The target was the insertion element IS150 protein InsJ-like helix-turn-helix domain-containing protein.

Target sequence: MPQARLPFFPEEIELINTYIGVQKKNGIIYYFNGMMPVFQHPEEDFSSFRLFTSQLVVNGNVKQVDIVRAFDVSPVSVKRWVKKYREKGAWAFFY

Starting nanobody, numbered sequentially along the chain: QVQLQESGGGLVQPGGSLRLSCTASESSSSIYNMGWYRQISGKERELVARIFIKFGLADYSDSVKGRFTITRDNTKNTVYLQMNSLKRGDTAVYYCNAQATISGEVQSIWGQGTQVTVSS

Computed backbone of the complex, before any changes:
Amino acid sequence: MPQARLPFFPEEIELINTYIGVQKKNGIIYYFNGMMPVFQHPEEDFSSFRLFTSQLVVNGNVKQVDIVRAFDVSPVSVKRWVKKYREKGAWAFFY
Amino acid sequence: QVQLQESGGGLVQPGGSLRLSCTASESSSSIYNMGWYRQISGKERELVARIFIKFGLADYSDSVKGRFTITRDNTKNTVYLQMNSLKRGDTAVYYCNAQATISGEVQSIWGQGTQVTVSS
Repeated sequence: MPQARLPFFPEEIELINTYIGVQKKNGIIYYFNGMMPVFQHPEEDFSSFRLFTSQLVVNGNVKQVDIVRAFDVSPVSVKRWVKKYREKGAWAFFY
Repeated sequence: QVQLQESGGGLVQPGGSLRLSCTASESSSSIYNMGWYRQISGKERELVARIFIKFGLADYSDSVKGRFTITRDNTKNTVYLQMNSLKRGDTAVYYCNAQATISGEVQSIWGQGTQVTVSS
């Protein structure tokens, strides 16, 4: 019986869900769709973290609970960041 | 109960440096982040810096970016705030904070506060 295709990931990836992974290397947070790098930001760049994870939620790539679990951030915070992104877009966390 | 033990602080001239430390009394997987808030006299308590435990994500207020660095000792449940290029406007009581989820609710745990005074 043929298997559904599952993405391969780089080694030492942590999954946000089945398709999106994250890893930290040398102070940089890297996001992957399978083997494809799709975003990165420094660990001290919290604005980019909120931007990209909110984009993932709004675009339907992940659920809010996936962000909560993967990053150990509060559900209330994720809900607030996503709402802010829906209202202001890319400028939500930068001005 | 998680308790926070703070140390550091004191009097320093403008341009000087100080290092604050904060140790949580228990190692707990329920702690999301640890960091520092400050209360400048006559103002509300404001975030200075916090570090999220899982990925080391660091969130700094704009007023301290580039001057302050928060780090974590992964073996001792301790965070440090290195404060460089201190300005008179950094004078405040600095409170260590830890945020944790208990029974699905986020709760804040506060230290007693540490005075930092920048004066010549």

Every structure and binding effect described here came from computational prediction, and none from measurement.

## Mutant 1: position 55

We begin in the nanobody's CDR2 loop, with phenylalanine 55 to leucine. Predicted affinity was far lower than for the starting design. Phe55 had rested against the target's Glu14, Val22, Ile29 and Phe71, while its backbone hydrogen-bonded to Lys24. With leucine, no reliable binding pose emerged. Both side chains are hydrophobic, so this patch probably needed the size or flat shape of the ring as well.

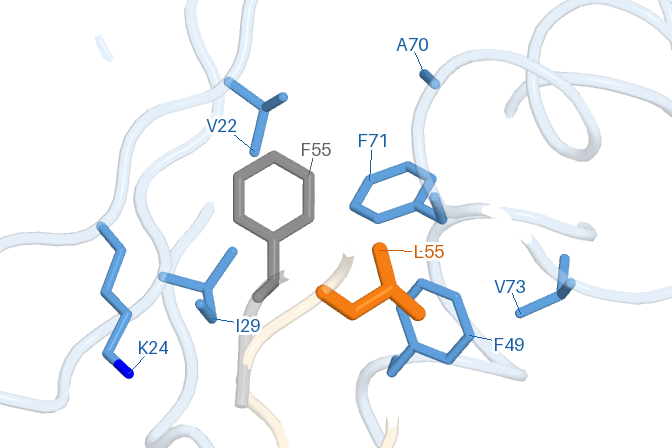
Phenylalanine 55 to leucine, overlaid on the earlier pose near target Val22, Ile29 and Phe71, with the old side chain gray, the new one orange and target residues blue. These views use one predicted model apiece and draw its polar contacts as dashes; only those that persist from model to model count as bonds in the text.

## Mutant 2: position 58

Alanine 58 to lysine, also in CDR2, was computed to be favorable. Ala58 had made a backbone-to-backbone hydrogen bond with the target's Glu43 and touched Glu44. Lysine kept both contacts, lay along Glu43 and formed a salt bridge with it. A long, positive side chain plausibly suited this acidic loop, enough to outweigh the binder's Phe55 losing touch with target Ile29. This mutant became the baseline, the design on which further changes were built.

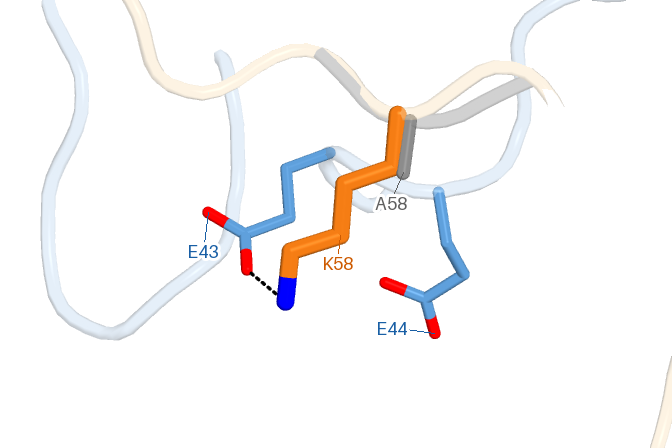
Alanine 58 to lysine, beside target Glu43 and Glu44.

## Mutant 3: positions 54, 57 and 59

Three CDR2 changes came together: lysine 54 to histidine, leucine 57 to isoleucine and aspartate 59 to glycine. The mutant scored far below the baseline and could not be placed with confidence.

Lys54 had formed a salt bridge with the target's Glu14, hydrogen-bonded to the backbone of Arg69 and Ala70, and lain against Ala70, Phe71 and Asp72. Leu57 had met target Ile29, Glu43, Phe46 and Phe49, and Asp59 had touched Phe46. Histidine, shorter and mostly uncharged, would struggle to replace lysine, but no single change could be blamed.

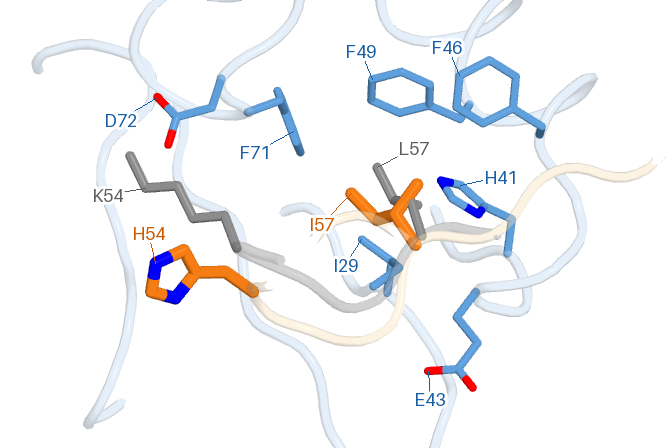
Leucine 57 to isoleucine and lysine 54 to histidine, overlaid on the earlier pose near target Ile29, Phe46, Phe49, Phe71 and Asp72.

## Mutant 4: positions 54, 56 and 57

Next came lysine 54 to tyrosine, glycine 56 to aspartate and leucine 57 to isoleucine. The result was expected to be a much weaker binder, and it adopted a different pose. Tyr54 now hydrogen-bonded to the target's Asn33 and touched Val38, while Ile57 met the target's Phe39, Phe52 and Gln55. Gly56 had grazed target Lys24 and Glu43, but Asp56 found no lasting partner. The new contacts apparently did not make up for the old ones.

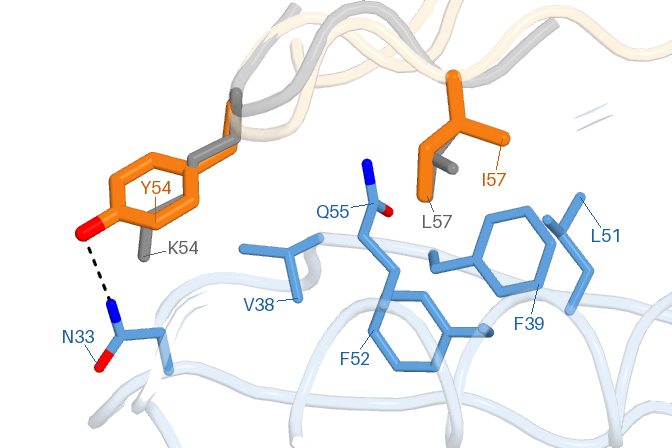
Leucine 57 to isoleucine and lysine 54 to tyrosine, with the old binder overlaid on the new pose near target Asn33, Val38, Phe39, Phe52 and Gln55.

## Mutant 5: position 58

Lysine 58 to tyrosine was inferior by the score. Tyrosine preserved the backbone hydrogen bond to the target's Glu43 and still lay against Glu43 and Glu44, but the salt bridge was gone. The binder's Lys54 also let go of target Ala70, and its Leu57 of target Phe46. Together with the alanine comparison, this suggested that charge mattered more than bulk here.

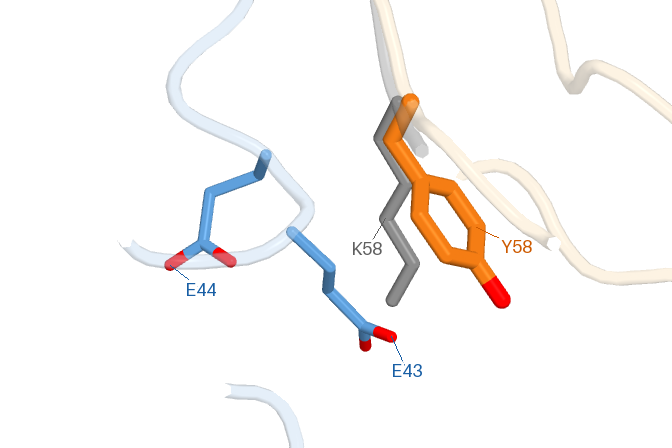
Lysine 58 to tyrosine, next to target Glu43 and Glu44.

## Mutant 6: positions 32 and 101

Tyrosine 32 to arginine in CDR1 was paired with threonine 101 to aspartate in CDR3. Predicted affinity was higher, and both changes joined the baseline. Arginine lay against the target's Asp72, as tyrosine had, while neither residue at 101 made a lasting contact. The binder's Lys54 lost its hydrogen bond to target Arg69 and its packing against Ala70. A positive charge near Asp72 may have helped, but no salt bridge appeared, and the two changes could not be separated.

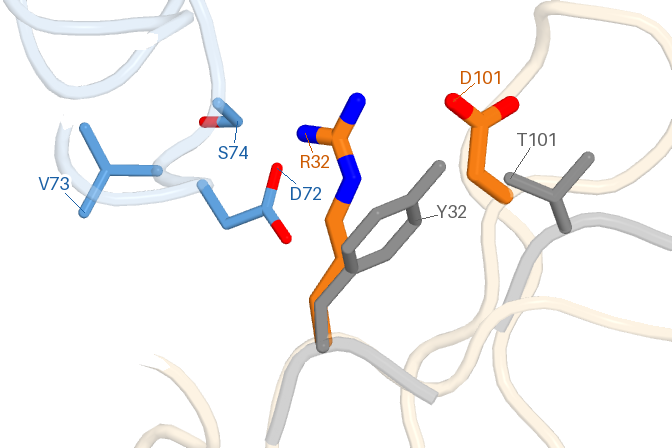
Tyrosine 32 to arginine and threonine 101 to aspartate, with target Asp72, Val73 and Ser74.

## Mutant 7: positions 55, 56 and 58

Phenylalanine 55 to asparagine, glycine 56 to tyrosine and lysine 58 to valine were, as a set, computed to be highly unfavorable. No dependable pose remained. The mutant gave up the ring that had covered the target's Val22 and Phe71, lost the charge that had paired with Glu43, and added bulk where glycine had skimmed Lys24 and Glu43. Any of these could have contributed.

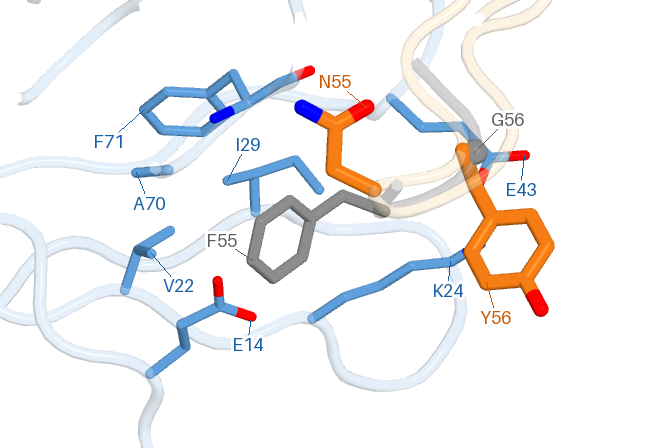
Phenylalanine 55 to asparagine and glycine 56 to tyrosine, overlaid on the earlier pose near target Val22, Lys24, Glu43 and Phe71.

## Mutant 8: position 50

With arginine 50 to leucine, in CDR2, the nanobody was expected to be a weaker binder. Arg50 had only brushed the target's Phe46, and leucine made no persistent contact. So small a difference hardly explained the result. Arginine may have supported the binding loop, or supplied useful charge.

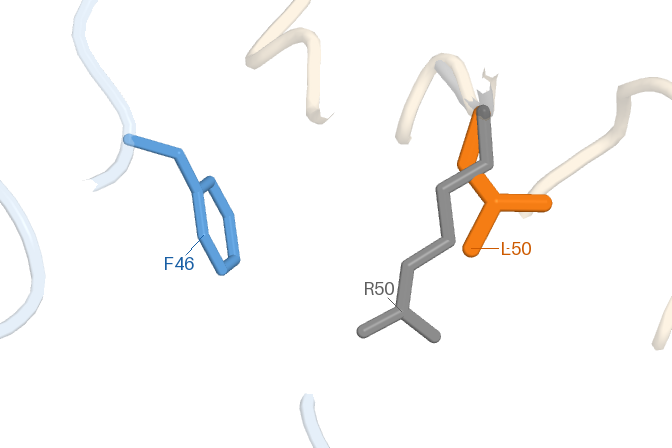
Arginine 50 to leucine, near target Phe46.

## Mutant 9: positions 99 and 107

In CDR3, glutamine 99 to isoleucine and glutamine 107 to glutamate left predicted affinity about the same. Neither position held on to the target before or after, which fitted the lack of effect. The baseline kept both glutamines.

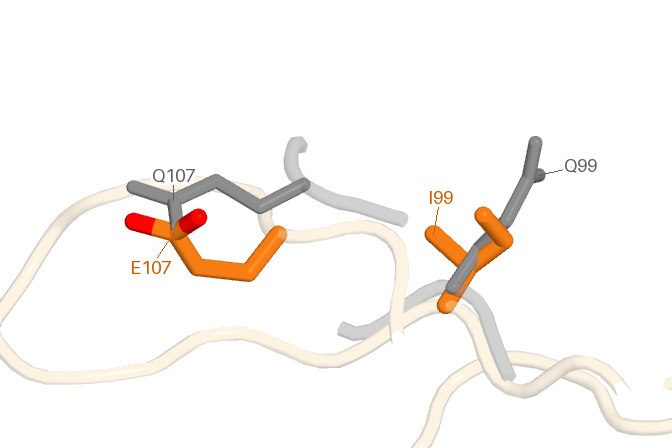
Glutamine 99 to isoleucine and glutamine 107 to glutamate, with no target residue close enough to draw.

## Mutant 10: positions 32, 56 and 59

This mutant combined arginine 32 to isoleucine, glycine 56 to tyrosine and aspartate 59 to glycine. It was far inferior by the score, with no trustworthy pose. Arg32 had touched the target's Asp72, and Asp59 its Phe46. Trimming those side chains may have cost contact, while a ring at 56 may have crowded the loop, but their separate effects were unknown.

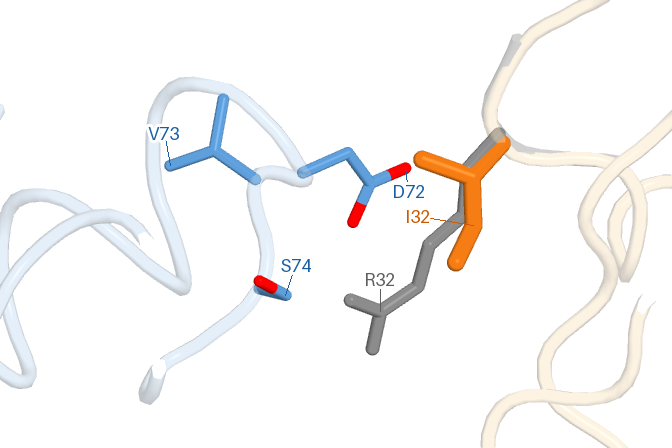
Arginine 32 to isoleucine, overlaid on the earlier pose near target Asp72, Val73 and Ser74.

## Mutant 11: position 55

Phenylalanine 55 to arginine scored far below the baseline. The ring had sat against the target's Glu14, Val22 and Phe71, and with arginine the complex could not be modelled reliably. Although Glu14 offered a negative charge, much of the patch was nonpolar. As with leucine, the likeliest reading was that the aromatic shape was missed.

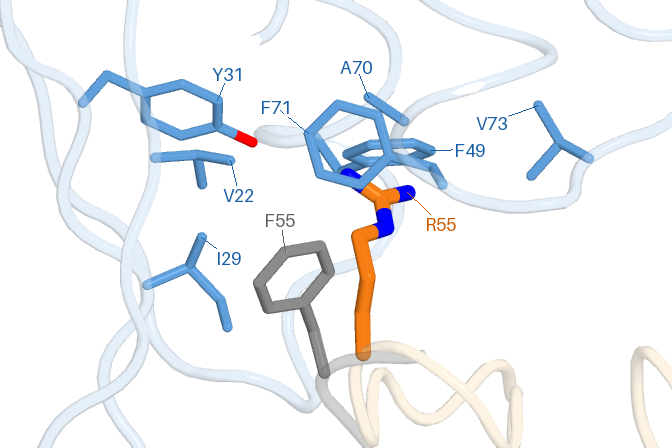
Phenylalanine 55 to arginine, overlaid on the earlier pose near target Val22, Ile29, Phe49 and Phe71.

## Mutant 12: positions 57 and 59

For leucine 57 to phenylalanine with aspartate 59 to serine, predicted affinity was much lower, and the pose was uncertain. In this baseline, Leu57 had nestled among the target's Ile29, Phe46, Phe49 and Phe71, with the binder's Asp59 also against Phe46. Another ring may have been too large for that hydrophobic cluster, though the serine could equally have been responsible.

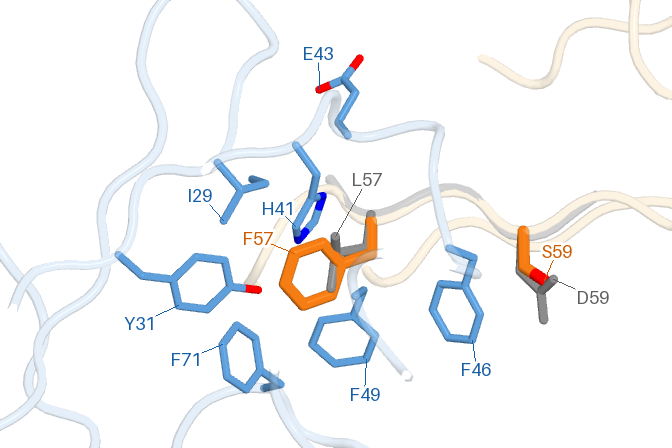
Leucine 57 to phenylalanine and aspartate 59 to serine, overlaid on the earlier pose near target Ile29, Phe46, Phe49 and Phe71.

## Mutant 13: positions 56, 57 and 58

Three neighbors changed at once: glycine 56 to aspartate, leucine 57 to histidine and lysine 58 to leucine. The combination was computed to be very unfavorable and gave no credible pose. It put a polar ring where leucine had met the target's hydrophobic cluster, and replaced the salt bridge to target Glu43 with a nearby negative charge. Each was a plausible liability.

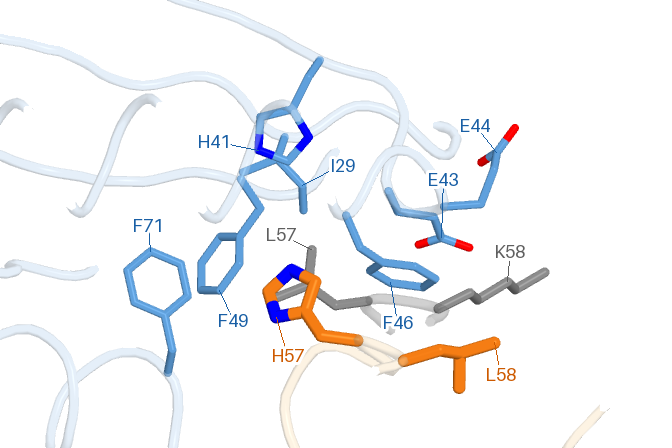
Leucine 57 to histidine and lysine 58 to leucine, with target Ile29, Glu43, Glu44, Phe46 and Phe49.

## Mutant 14: positions 53, 99 and 105

Isoleucine 53 to serine in CDR2 came with glutamine 99 to isoleucine and glutamate 105 to arginine in CDR3. This mutant was expected to be a stronger binder, and all three changes entered the baseline.

None of these positions made a lasting target contact before or after, and the binder's Lys54 lost its hydrogen bond to target Ala70. The contacts therefore did not explain the gain. Loop shape or overall charge may have played a part.

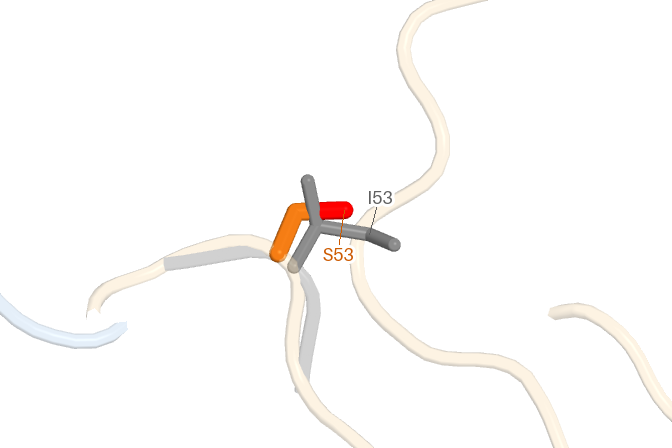
Isoleucine 53 to serine, with no target residue near enough to draw.

## Mutant 15: positions 56 and 59

Glycine 56 to aspartate with aspartate 59 to arginine scored far below the new baseline, leaving the pose unresolved. Gly56 had lightly touched the target's Lys24 and Glu43, and Asp59 had leaned on Phe46. Glycine allows backbone turns that other residues resist, and arginine reversed the charge at 59, so either change could have unsettled CDR2.

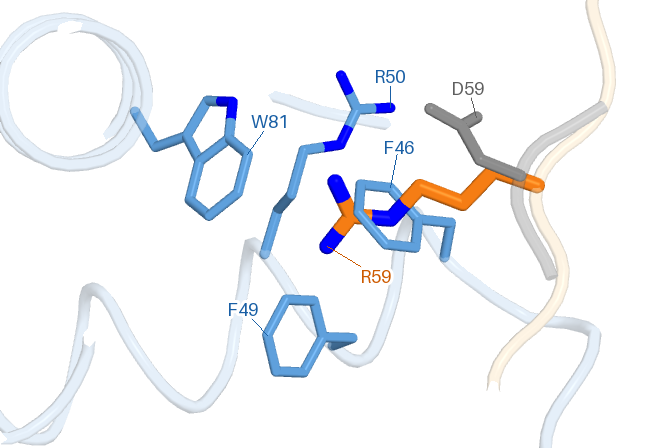
Aspartate 59 to arginine, overlaid on the earlier pose near target Phe46, Phe49, Arg50 and Trp81.

## Mutant 16: position 32

Arginine 32 to leucine lowered predicted affinity. Both side chains rested against the target's Asp72, so the contact itself survived. Since this change came alone, it supported the idea that an acidic neighbor suited a positive side chain better than a nonpolar one, even without a salt bridge.

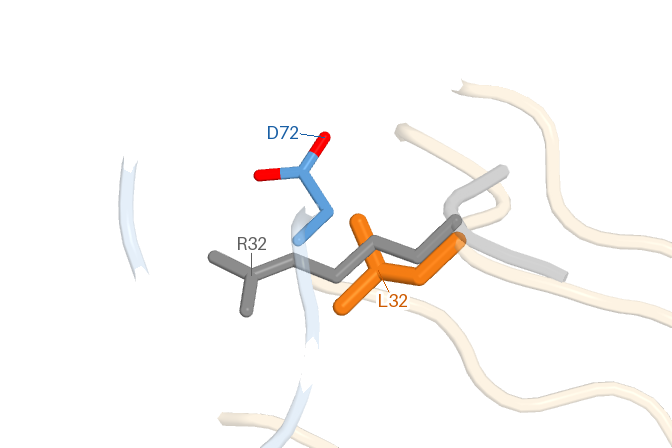
Arginine 32 to leucine, beside target Asp72.

## Mutant 17: position 57

Leucine 57 to isoleucine scored about level with the baseline and was not kept. By this stage leucine touched the target's Ile29, Phe49 and Phe71; isoleucine touched those and Phe46. The cluster apparently accepted either isomer. That suggested the accompanying changes had driven the losses in mutants 3 and 4, although their baseline was different.

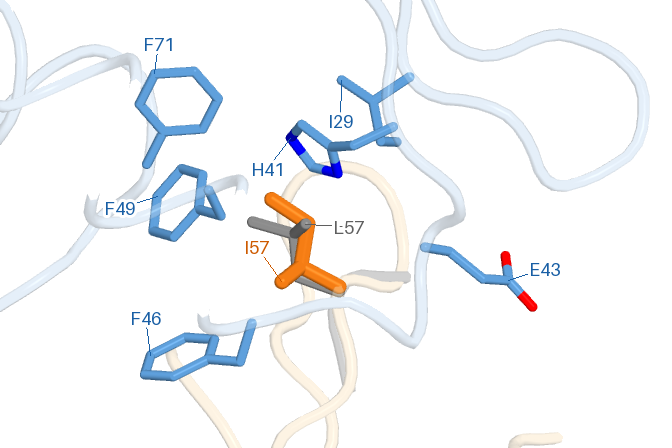
Leucine 57 to isoleucine, among target Ile29, Phe46, Phe49 and Phe71.

## Mutant 18: positions 50 and 57

Arginine 50 to leucine together with leucine 57 to valine was markedly inferior by the score, and no convincing pose was found. Arg50 had sat at the edge of the target's Phe46, and Leu57 against Ile29, Phe49 and Phe71. Leucine at 50 had already been unfavorable alone. The shorter valine may have added to that by underfilling the cluster, but it was never tested separately.

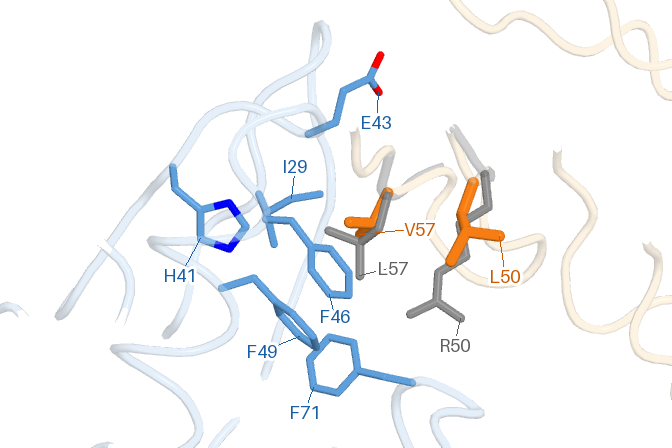
Leucine 57 to valine and arginine 50 to leucine, overlaid on the earlier pose near target Ile29, Phe46, Phe49 and Phe71.

## What the predictions favored

The best design was mutant 14, with a confidently modelled interface and a predicted affinity far higher than at the start. It carried Arg32, Ser53, Lys58, Ile99, Asp101 and Arg105 as its changes.

Final sequence: QVQLQESGGGLVQPGGSLRLSCTASESSSSIRNMGWYRQISGKERELVARIFSKFGLKDYSDSVKGRFTITRDNTKNTVYLQMNSLKRGDTAVYYCNAIADISGRVQSIWGQGTQVTVSS

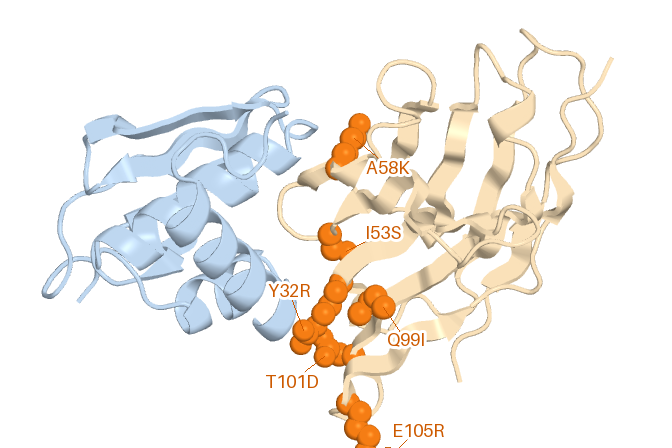
The whole final complex, with the target pale blue, the binder pale orange and side chains that differ from the start as orange spheres.

CDR2 carried most of the interface. Against the target's hydrophobic surface, the predictions favored phenylalanine at binder position 55, covering Val22 and Phe71, and leucine or isoleucine at 57, meeting Ile29, Phe49 and Phe71. The binder's Phe52, never varied, lay against target Phe46 and Val73.

At the acidic edges, they favored positive side chains: Lys58 paired with target Glu43, and Arg32 beside target Asp72. The binder's Arg50 was also better kept. Its Lys54, which ended up packed against target Phe71 and Asp72 without its early polar bonds, seemed worth preserving, as did Gly56 and Asp59, though these three were only changed in combinations.

The predictions argued against losing the ring at 55, removing the positive charge at 32, 50 or 58, and changing several of the contacting CDR2 residues at once.